The target is a lyase from Alphaproteobacteria.

Target sequence: MSDRYEPTSDFLKLVRAEQAPLSGAEEAEENLRRLIALTADADRSNRDWAVLLLSQEEVDGPDIREALLRAASDEDEVVRAEAVLGLAGREPAIALPFVRQALAGQGVTPPMLEAAALCADPSLIEDLRVWAEPSDNPYIDKLAAEALRACEATTSPAG

Starting binder: RIRLKRFDGFLTLELPGGITLIFDEETKKLTVDSPEPVDEDEVLEILSSLFDDEDVREFIEEFER

Here is the predicted structure of the unmutated complex.
């Protein structure tokens, strides 16, 4: 069980359990620095968990965005997808090139489709129409259709 | 963070490692979307190890109904 489903870091287990606050508390700055450092850890399960936890937090800042940007080019596809989603939630323009590249590839994951919806950019429409076509994975098809609707809504500015 | 979602008749649980558990609420079928093959015993072990998560517990309760 030393694979990506279980971090080897006890600290990451505390963050997951919400026992290491990342904001609001006096120790939050140190905890955040430790979490950011783990996004570059040698162990991919620690990087995966650290990027996931960091990406999902509301806290934002230059150090956080730099860590997510580095992780968006990680060798591991799972780490990349979570990082791109975290960037999309913070500043879609930074995430957009990564989302565009992924949609042009051979496979997408739910986090990448969620990132596509957050980017809501018209440049994604053509590829999303392909992904939204019926396939043997209707969940992916419906996620792509939702992202497509978000991108199409942007081409009709709601004022 | 682990995410429990309901979307268009699916109940899904997004796990670490890029694993998504997809439960079709109409057919009662469970599908696993993962970048690498993972068997049912491995999925059960992952869920057991993450049982302290409220979203994991809710997914299991809905799946067992």
């Amino acid at each position: 069980m030393s694979d990506r489903y279980e971090p080897t870091s006890d600290f990451l287990k505390l963050v997951r359990a919400e026992q290491a606050p990342l904001s609001g508390a006096e120790e939050a700055e140190e905890n955040l620095r430790r979490l950011i450092a783990l996004t570059a850890d040698a162990d991919r399960s620690n990087r995966d968990w650290a990027v996931l936890l960091l990406s999902q937090e509301e806290v934002d800042g230059p150090d956080i965005r730099e860590a997510l940007l580095r992780a968006a080019s990680d060798e591991d596809e799972v780490v990349r997808a979570e990082a791109v989603l975290g960037l999309a939630g913070r500043e879609p323009a930074i995430a957009l090139p990564f989302v565009r590249q992924a949609l042009a590839g051979q496979g997408v994951t739910p986090p990448m489709l969620e990132a596509a919806a957050l980017c809501a950019d018209p440049s994604l429409i053509e590829d999303l129409r392909v992904w939204a076509e019926p396939s043997d994975n209707p969940y992916i098809d419906k996620l792509a259709a939702e992202a497509l609707r978000a991108c199409e809504a942007t081409t009709s500015p709601a004022g | 963070r682990i995410r429990l979602k309901r979307f268009d008749g699916f109940l899904t649980l997004e796990l670490p490692g890029g694993i998504t558990l997809i439960f079709d609420e109409e057919t009662k079928k469970l599908t696993v979307d993962s970048p690498e093959p993972v068997d049912e015993d491995e999925v059960l072990e992952i869920l057991s190890s993450l049982f302290d998560d409220e979203d994991v517990r809710e997914f299991i309760e809905e799946f067992e109904r």

The structures and binding effects described here may be plausible, but all are computed and none is measured.

Following R to W at position 1 and P to R at position 35 of the binder, predicted binding to the target is reduced. Originally, loop residue R1 forms a salt bridge with target E18, and P35, in another loop, rests on target E77 and V78. The candidate cannot be placed reliably on the target, and neither change can be blamed alone. The starting binder remains the current lead.

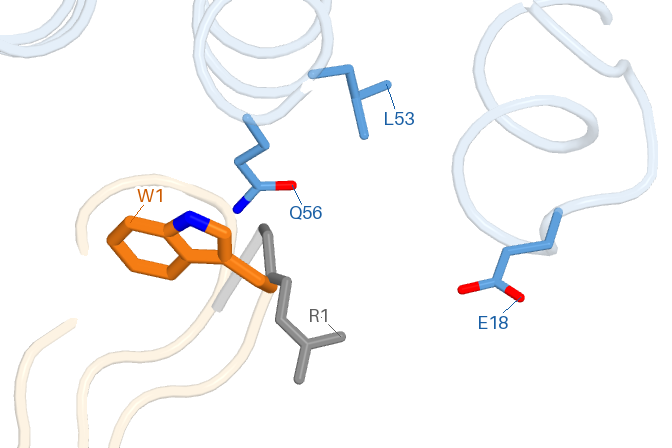
R to W at position 1, with the old side chain in gray, the new one in orange and target E18, L53 and Q56 in blue. The close-ups each come from a single predicted structure, whose polar contacts are dashed; only those that persist from model to model count as bonds in the text.

With P to E at position 16 and L to Y at position 50 installed, the binder is expected to prove inferior. P16, on strand 2, lies against target W49, while helix residue L50 only grazes target R16. No dependable complex emerges. A carboxylate may be a poor partner for the tryptophan ring, though the bulkier tyrosine could also be responsible.

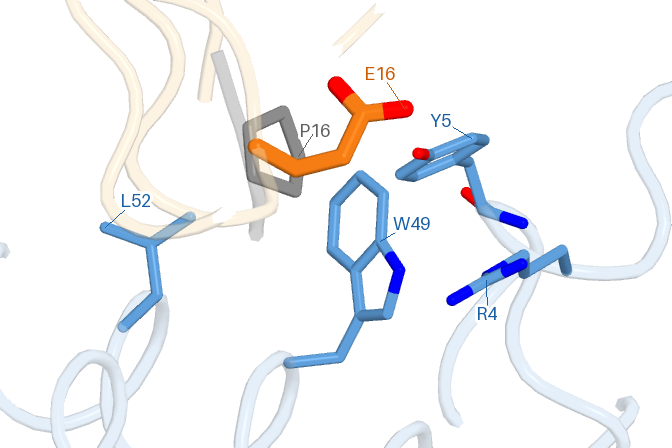
P to E at position 16, with target R4, Y5, W49 and L52.

Against the target, D to E at position 33 makes for essentially unchanged predicted binding. On strand 4, D33 hardly reaches target P110, N137 and I140. The longer glutamate meets the proline and isoleucine and hydrogen-bonds to the asparagine. Holding a charge beside nonpolar side chains may cancel that gain, and the change is not kept.

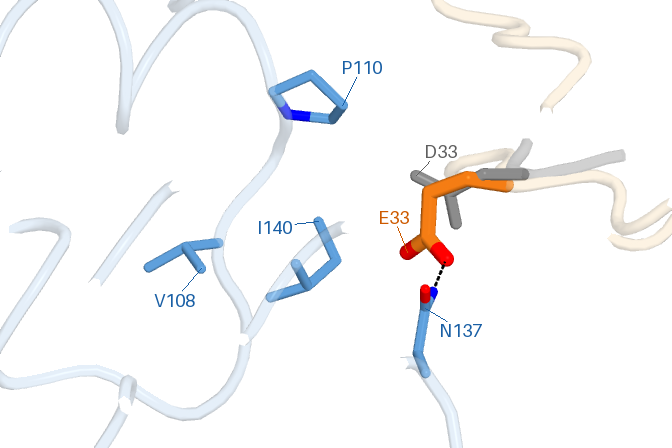
D to E at position 33, with target P110, N137 and I140.

Following I to F at position 22, modelled binding is reduced. I22, on strand 3, sits against target Y139, whereas the phenylalanine candidate has no trustworthy placement. The larger ring may not fit where the branched side chain does.

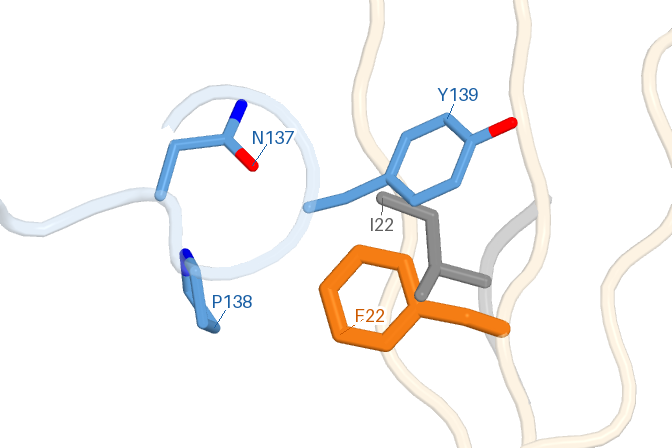
I to F at position 22, with target N137, P138 and Y139.

With F to E at position 7 installed, the binder is predicted to be inferior. F7, on strand 1, spreads across target Y139, K142, L143 and E146. The new arrangement is too uncertain to read, but glutamate probably gives up that broad packing and brings a negative charge near target E146.

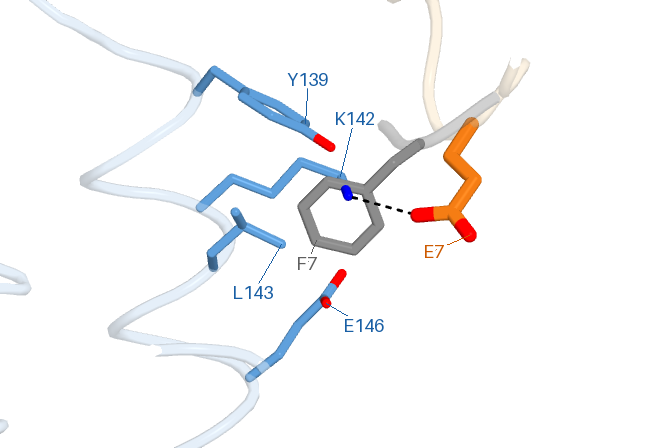
F to E at position 7, with target Y139, K142, L143 and E146.

Against the target, D to Q at position 8 with E to Y at position 36 makes for about the same computed binding. Both are loop positions. Q8 still touches target K142 but loses the aspartate's salt bridge and backbone hydrogen bond to it. Y36 trades a marginal contact with target R4 for a hydrogen bond to target D76. Loss and gain may balance, and neither change is kept.

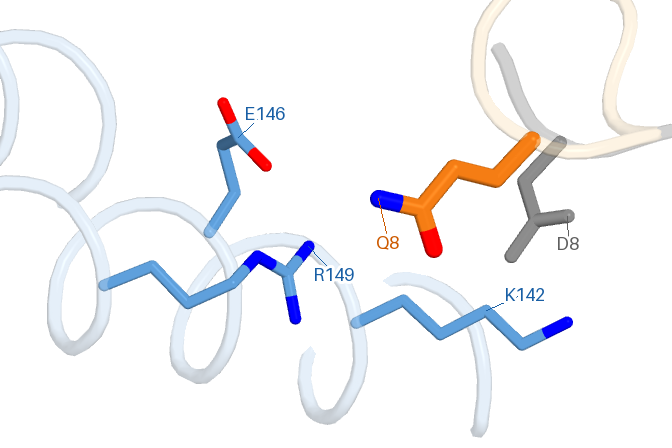
D to Q at position 8, with target K142, E146 and R149.

Following D to F at position 33, predicted binding is enhanced. Where aspartate made only glancing contact, the ring settles onto target T109, P110 and I140. Glutamate also reaches this patch without benefit, which suggests that it rewards nonpolar surface more than length. Elsewhere, binder D52 gains a salt bridge with target R16. This candidate becomes the current lead.

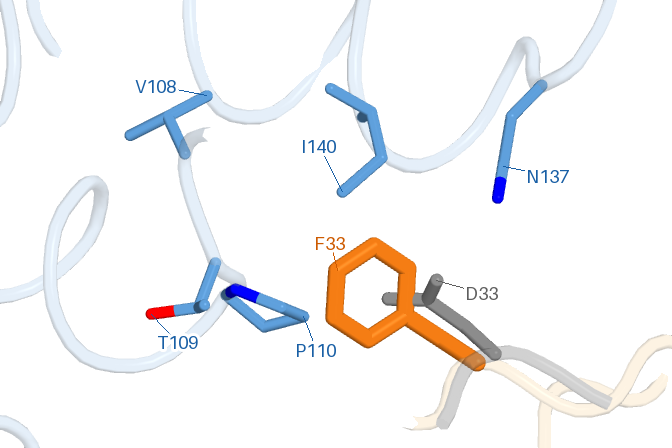
D to F at position 33, with target T109, P110 and I140.

With E to V at position 45 and L to M at position 50 installed, the binder is expected to prove inferior. In the current lead's helix, E45 touches target M1, and L50 lies against target R16 and W49. V45 finds no lasting partner, and M50 keeps only the tryptophan. Thinner contact along the helix is a plausible cause.

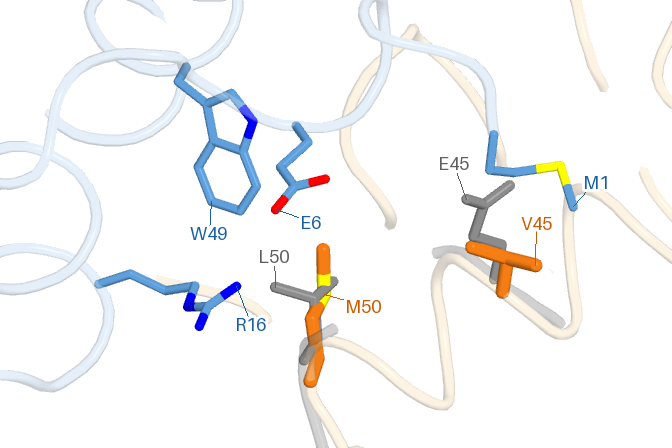
L to M at position 50 and E to V at position 45, with target M1, E6, R16 and W49.

Against the target, T to V at position 12 makes for a worse predicted binder. Both side chains rest on target Y139 from strand 2, so the local contacts do not explain the result. The threonine hydroxyl may matter, or the cost may lie elsewhere, since binder L50 loses its contact with target R16.

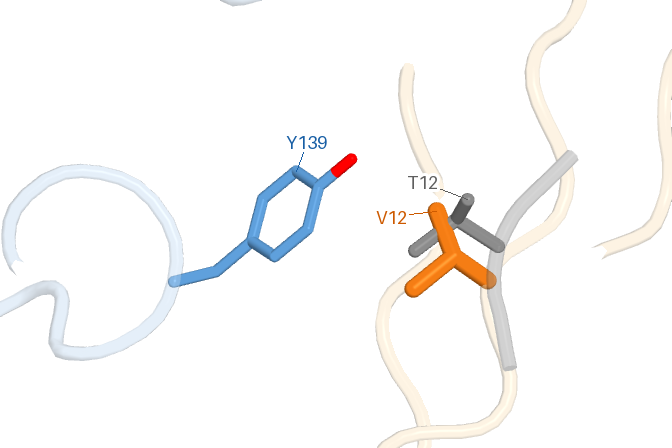
T to V at position 12, with target Y139.

Following R to G at position 1 and F to Y at position 51, modelled binding is about the same. G1 gives up the salt bridge with target E18, but its backbone hydrogen-bonds to target Q56, perhaps in compensation. Loop position 51 has no consistent target contact with either ring. The current lead stands.

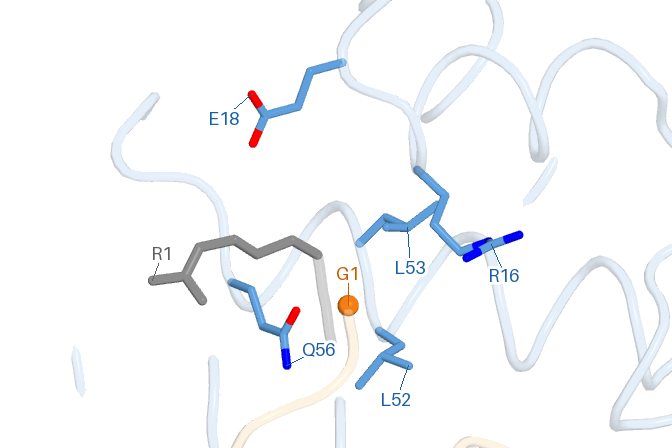
R to G at position 1, with target R16, E18 and Q56.

With F to L at position 10 and E to D at position 14 installed, the binder is predicted to be inferior. On strand 2, F10 covers target P138, Y139 and K142, and leucine no longer reaches the proline. D14 gains a backbone hydrogen bond to target Q56 but still holds a negative charge near target E114. Binder F7 also comes away from target Y139 and K142, so reduced aromatic packing may contribute.

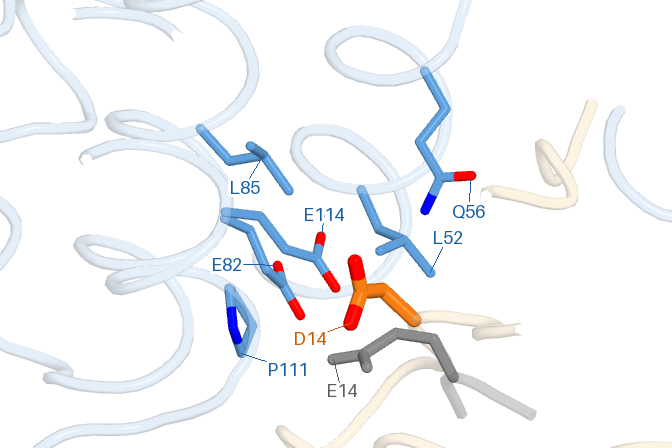
E to D at position 14, with target Q56, E82 and E114.

Against the target, I to Y at position 19 with E to L at position 42 makes for worse computed binding. Strand 3 position 19 leans on target Y5 before and after, and helix position 42 stays at the fringe of the interface. These contacts offer little explanation, although binder E36 loses a salt bridge with target R4.

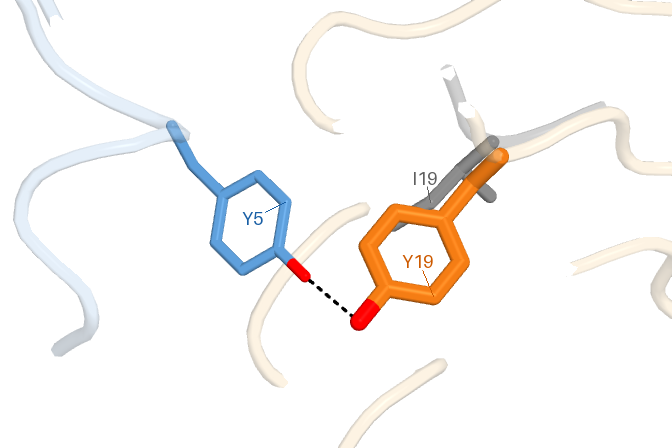
I to Y at position 19, with target Y5.

Following R to Q at position 1 and D to W at position 52, predicted binding is reduced. Q1 loses the salt bridge with target E18 and only skims target L52 and Q56. Loop residue W52 lies against target R16, replacing the aspartate's salt bridge. Binder L50 also leaves target R16 and W49, so the cost may come from lost charge pairing and packing together.

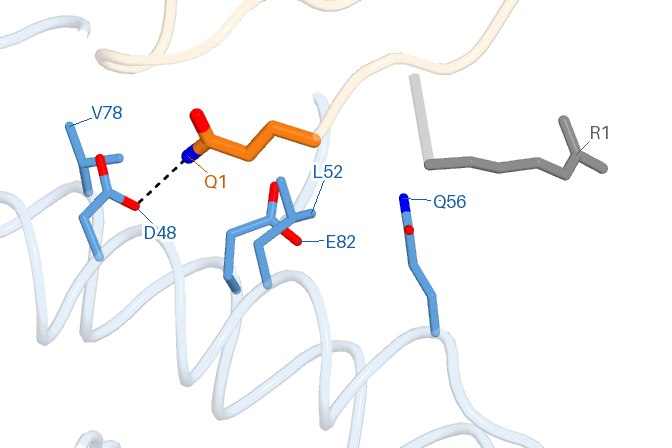
R to Q at position 1, with the old binder overlaid on the new pose, near target L52 and Q56.

With R to G at position 1 installed alone, the binder is expected to prove roughly equivalent. The salt bridge with target E18 again gives way to a backbone hydrogen bond with target Q56. The arginine appears dispensable when glycine replaces it, but the current lead stays as it is.

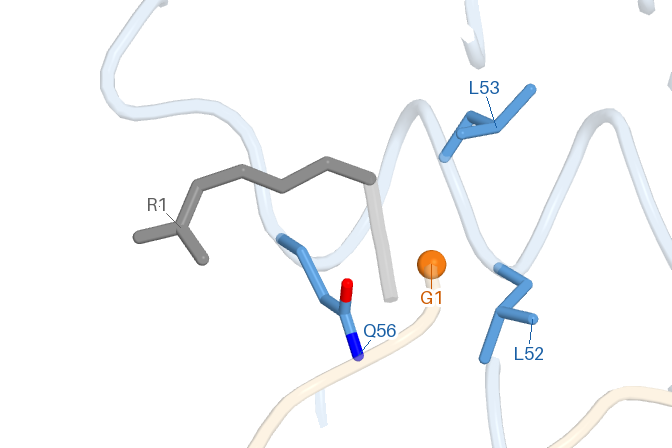
R to G at position 1, with the old binder overlaid on the new pose, near target L52, L53 and Q56.

Against the target, D to K at position 8 with E to R at position 14 makes for a better predicted binder. E14 sits close to the like charges of target E82 and E114, whereas R14 forms a salt bridge with the latter and rests on target P111. K8 still touches target K142, but loses the salt bridge and approaches the positive target R149. Turning repulsion into attraction at position 14 is the likelier benefit, though neither change is tested alone. Both enter the current lead.

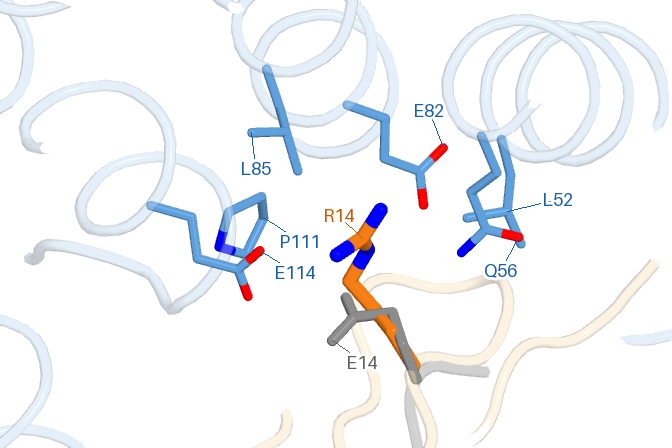
E to R at position 14, with target E82, P111 and E114.

Following F to Y at position 10 and R to E at position 14, modelled binding is greatly reduced. Y10 keeps target Y139 and K142 but loses target P138. E14 gives up the arginine's packing and salt bridge and again faces target E82 and E114. Renewed repulsion fits the result, although the tyrosine may share the blame.

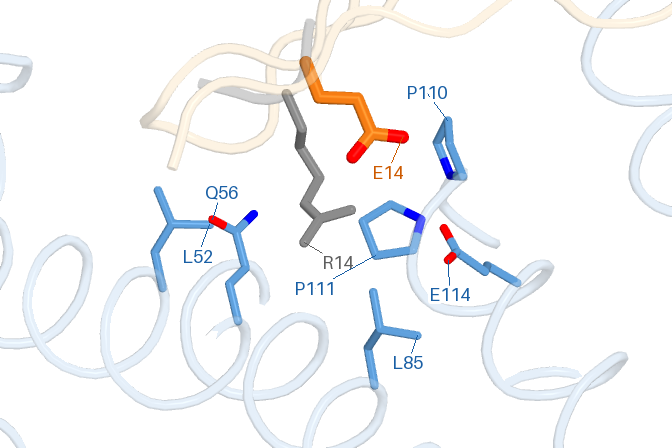
R to E at position 14, with target P110, P111 and E114.

With L to Q at position 50 installed, the binder is predicted to be about equivalent. The leucine's packing against target R16 and W49 disappears, and glutamine merely brushes target E6 and R16. Binder F51 takes over the leucine's partners, which may explain why the loss is tolerated. The change is not kept.

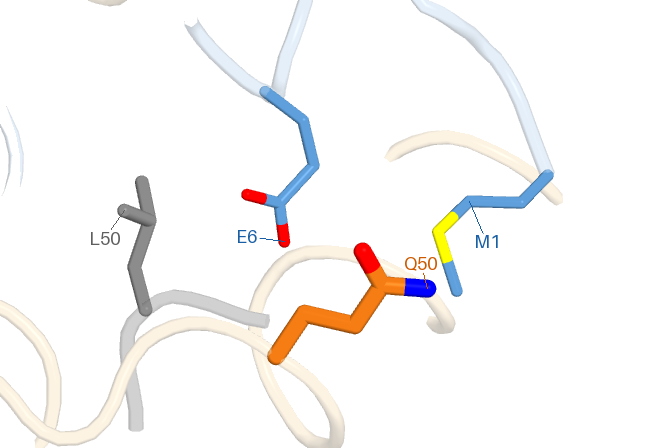
L to Q at position 50, with the old binder overlaid on the new pose, near target M1 and E6.

Against the target, R to G at position 1 with P to V at position 35 makes for better computed binding. G1 loses the salt bridge with target E18, but its backbone hydrogen-bonds to target Q56 and to the backbone of target R16. V35 sits against target V78, which the proline scarcely reaches in the current lead. Glycine alone is neutral in an earlier background, hinting that the valine's nonpolar contact helps, but the new backbone pairing may count too. Both changes are carried forward.

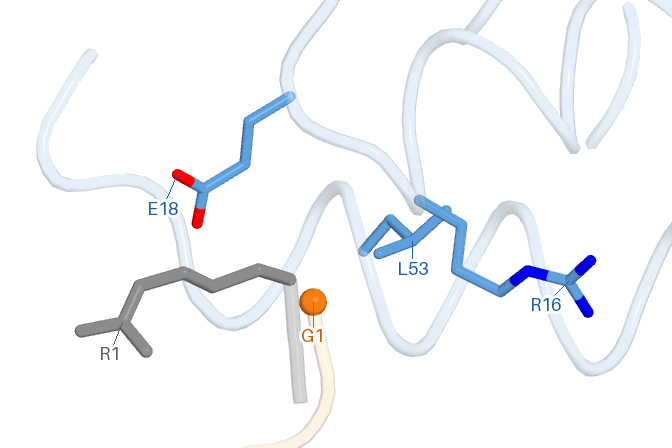
R to G at position 1, with target R16, E18 and L53.

Following G to T at position 18 and E to Y at position 45, predicted binding is greatly reduced. Loop residue G18 only grazes target V78, while T18 presses on target T109 and P111. Y45 still touches target S2 but loses the glutamate's hydrogen bond to it, and binder R14 stops packing against target E82. The threonine may distort a loop that needs glycine, or the lost hydrogen bond may matter. Both changes are dropped.

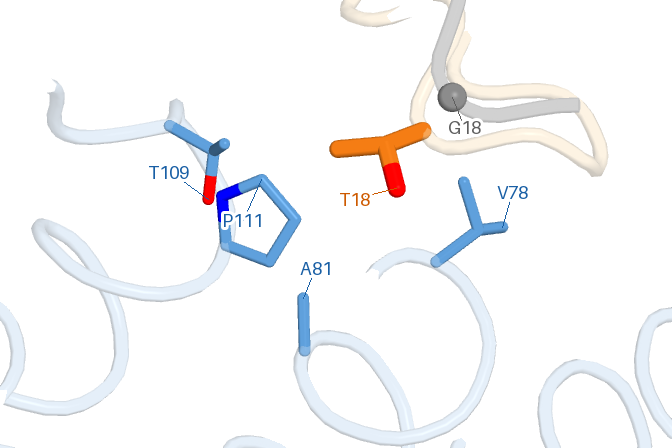
G to T at position 18, with target V78, T109 and P111.

The best design overall carries R to G at position 1, D to K at position 8, E to R at position 14, D to F at position 33 and P to V at position 35. It is predicted to bind far better than the starting binder, and its interface is modelled with confidence.

Final binder: GIRLKRFKGFLTLRLPGGITLIFDEETKKLTVFSVEPVDEDEVLEILSSLFDDEDVREFIEEFER

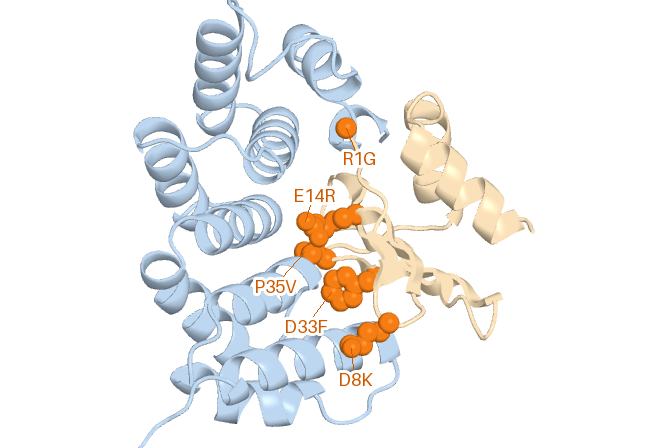
The final complex, with the target in pale blue, the binder in pale orange and side chains that differ from the start as orange spheres.

The predictions favor a binder whose strands lay mostly nonpolar side chains on this target. Phenylalanine at position 33 covers target T109, P110 and I140, and is the only improvement traced to a single change. Binder F7, F10, T12 and I22 gather around target Y139. Binder P16 and I19 meet target Y5, with P16 also on target W49, and a small nonpolar residue at loop position 35 suits target V78.

They also favor a positive side chain at position 14, where arginine ends up in salt bridges with target E82 and E114. Glycine suffices at position 1, which works through its backbone, and the best design retains G18 and the hydrogen bond from E45 to target S2. They argue against acids at positions 7, 14 and 33, phenylalanine at 22 and valine at 12. Replacing binder F10, P16, G18, I19 or E45 also looks risky, though that evidence comes only from paired changes.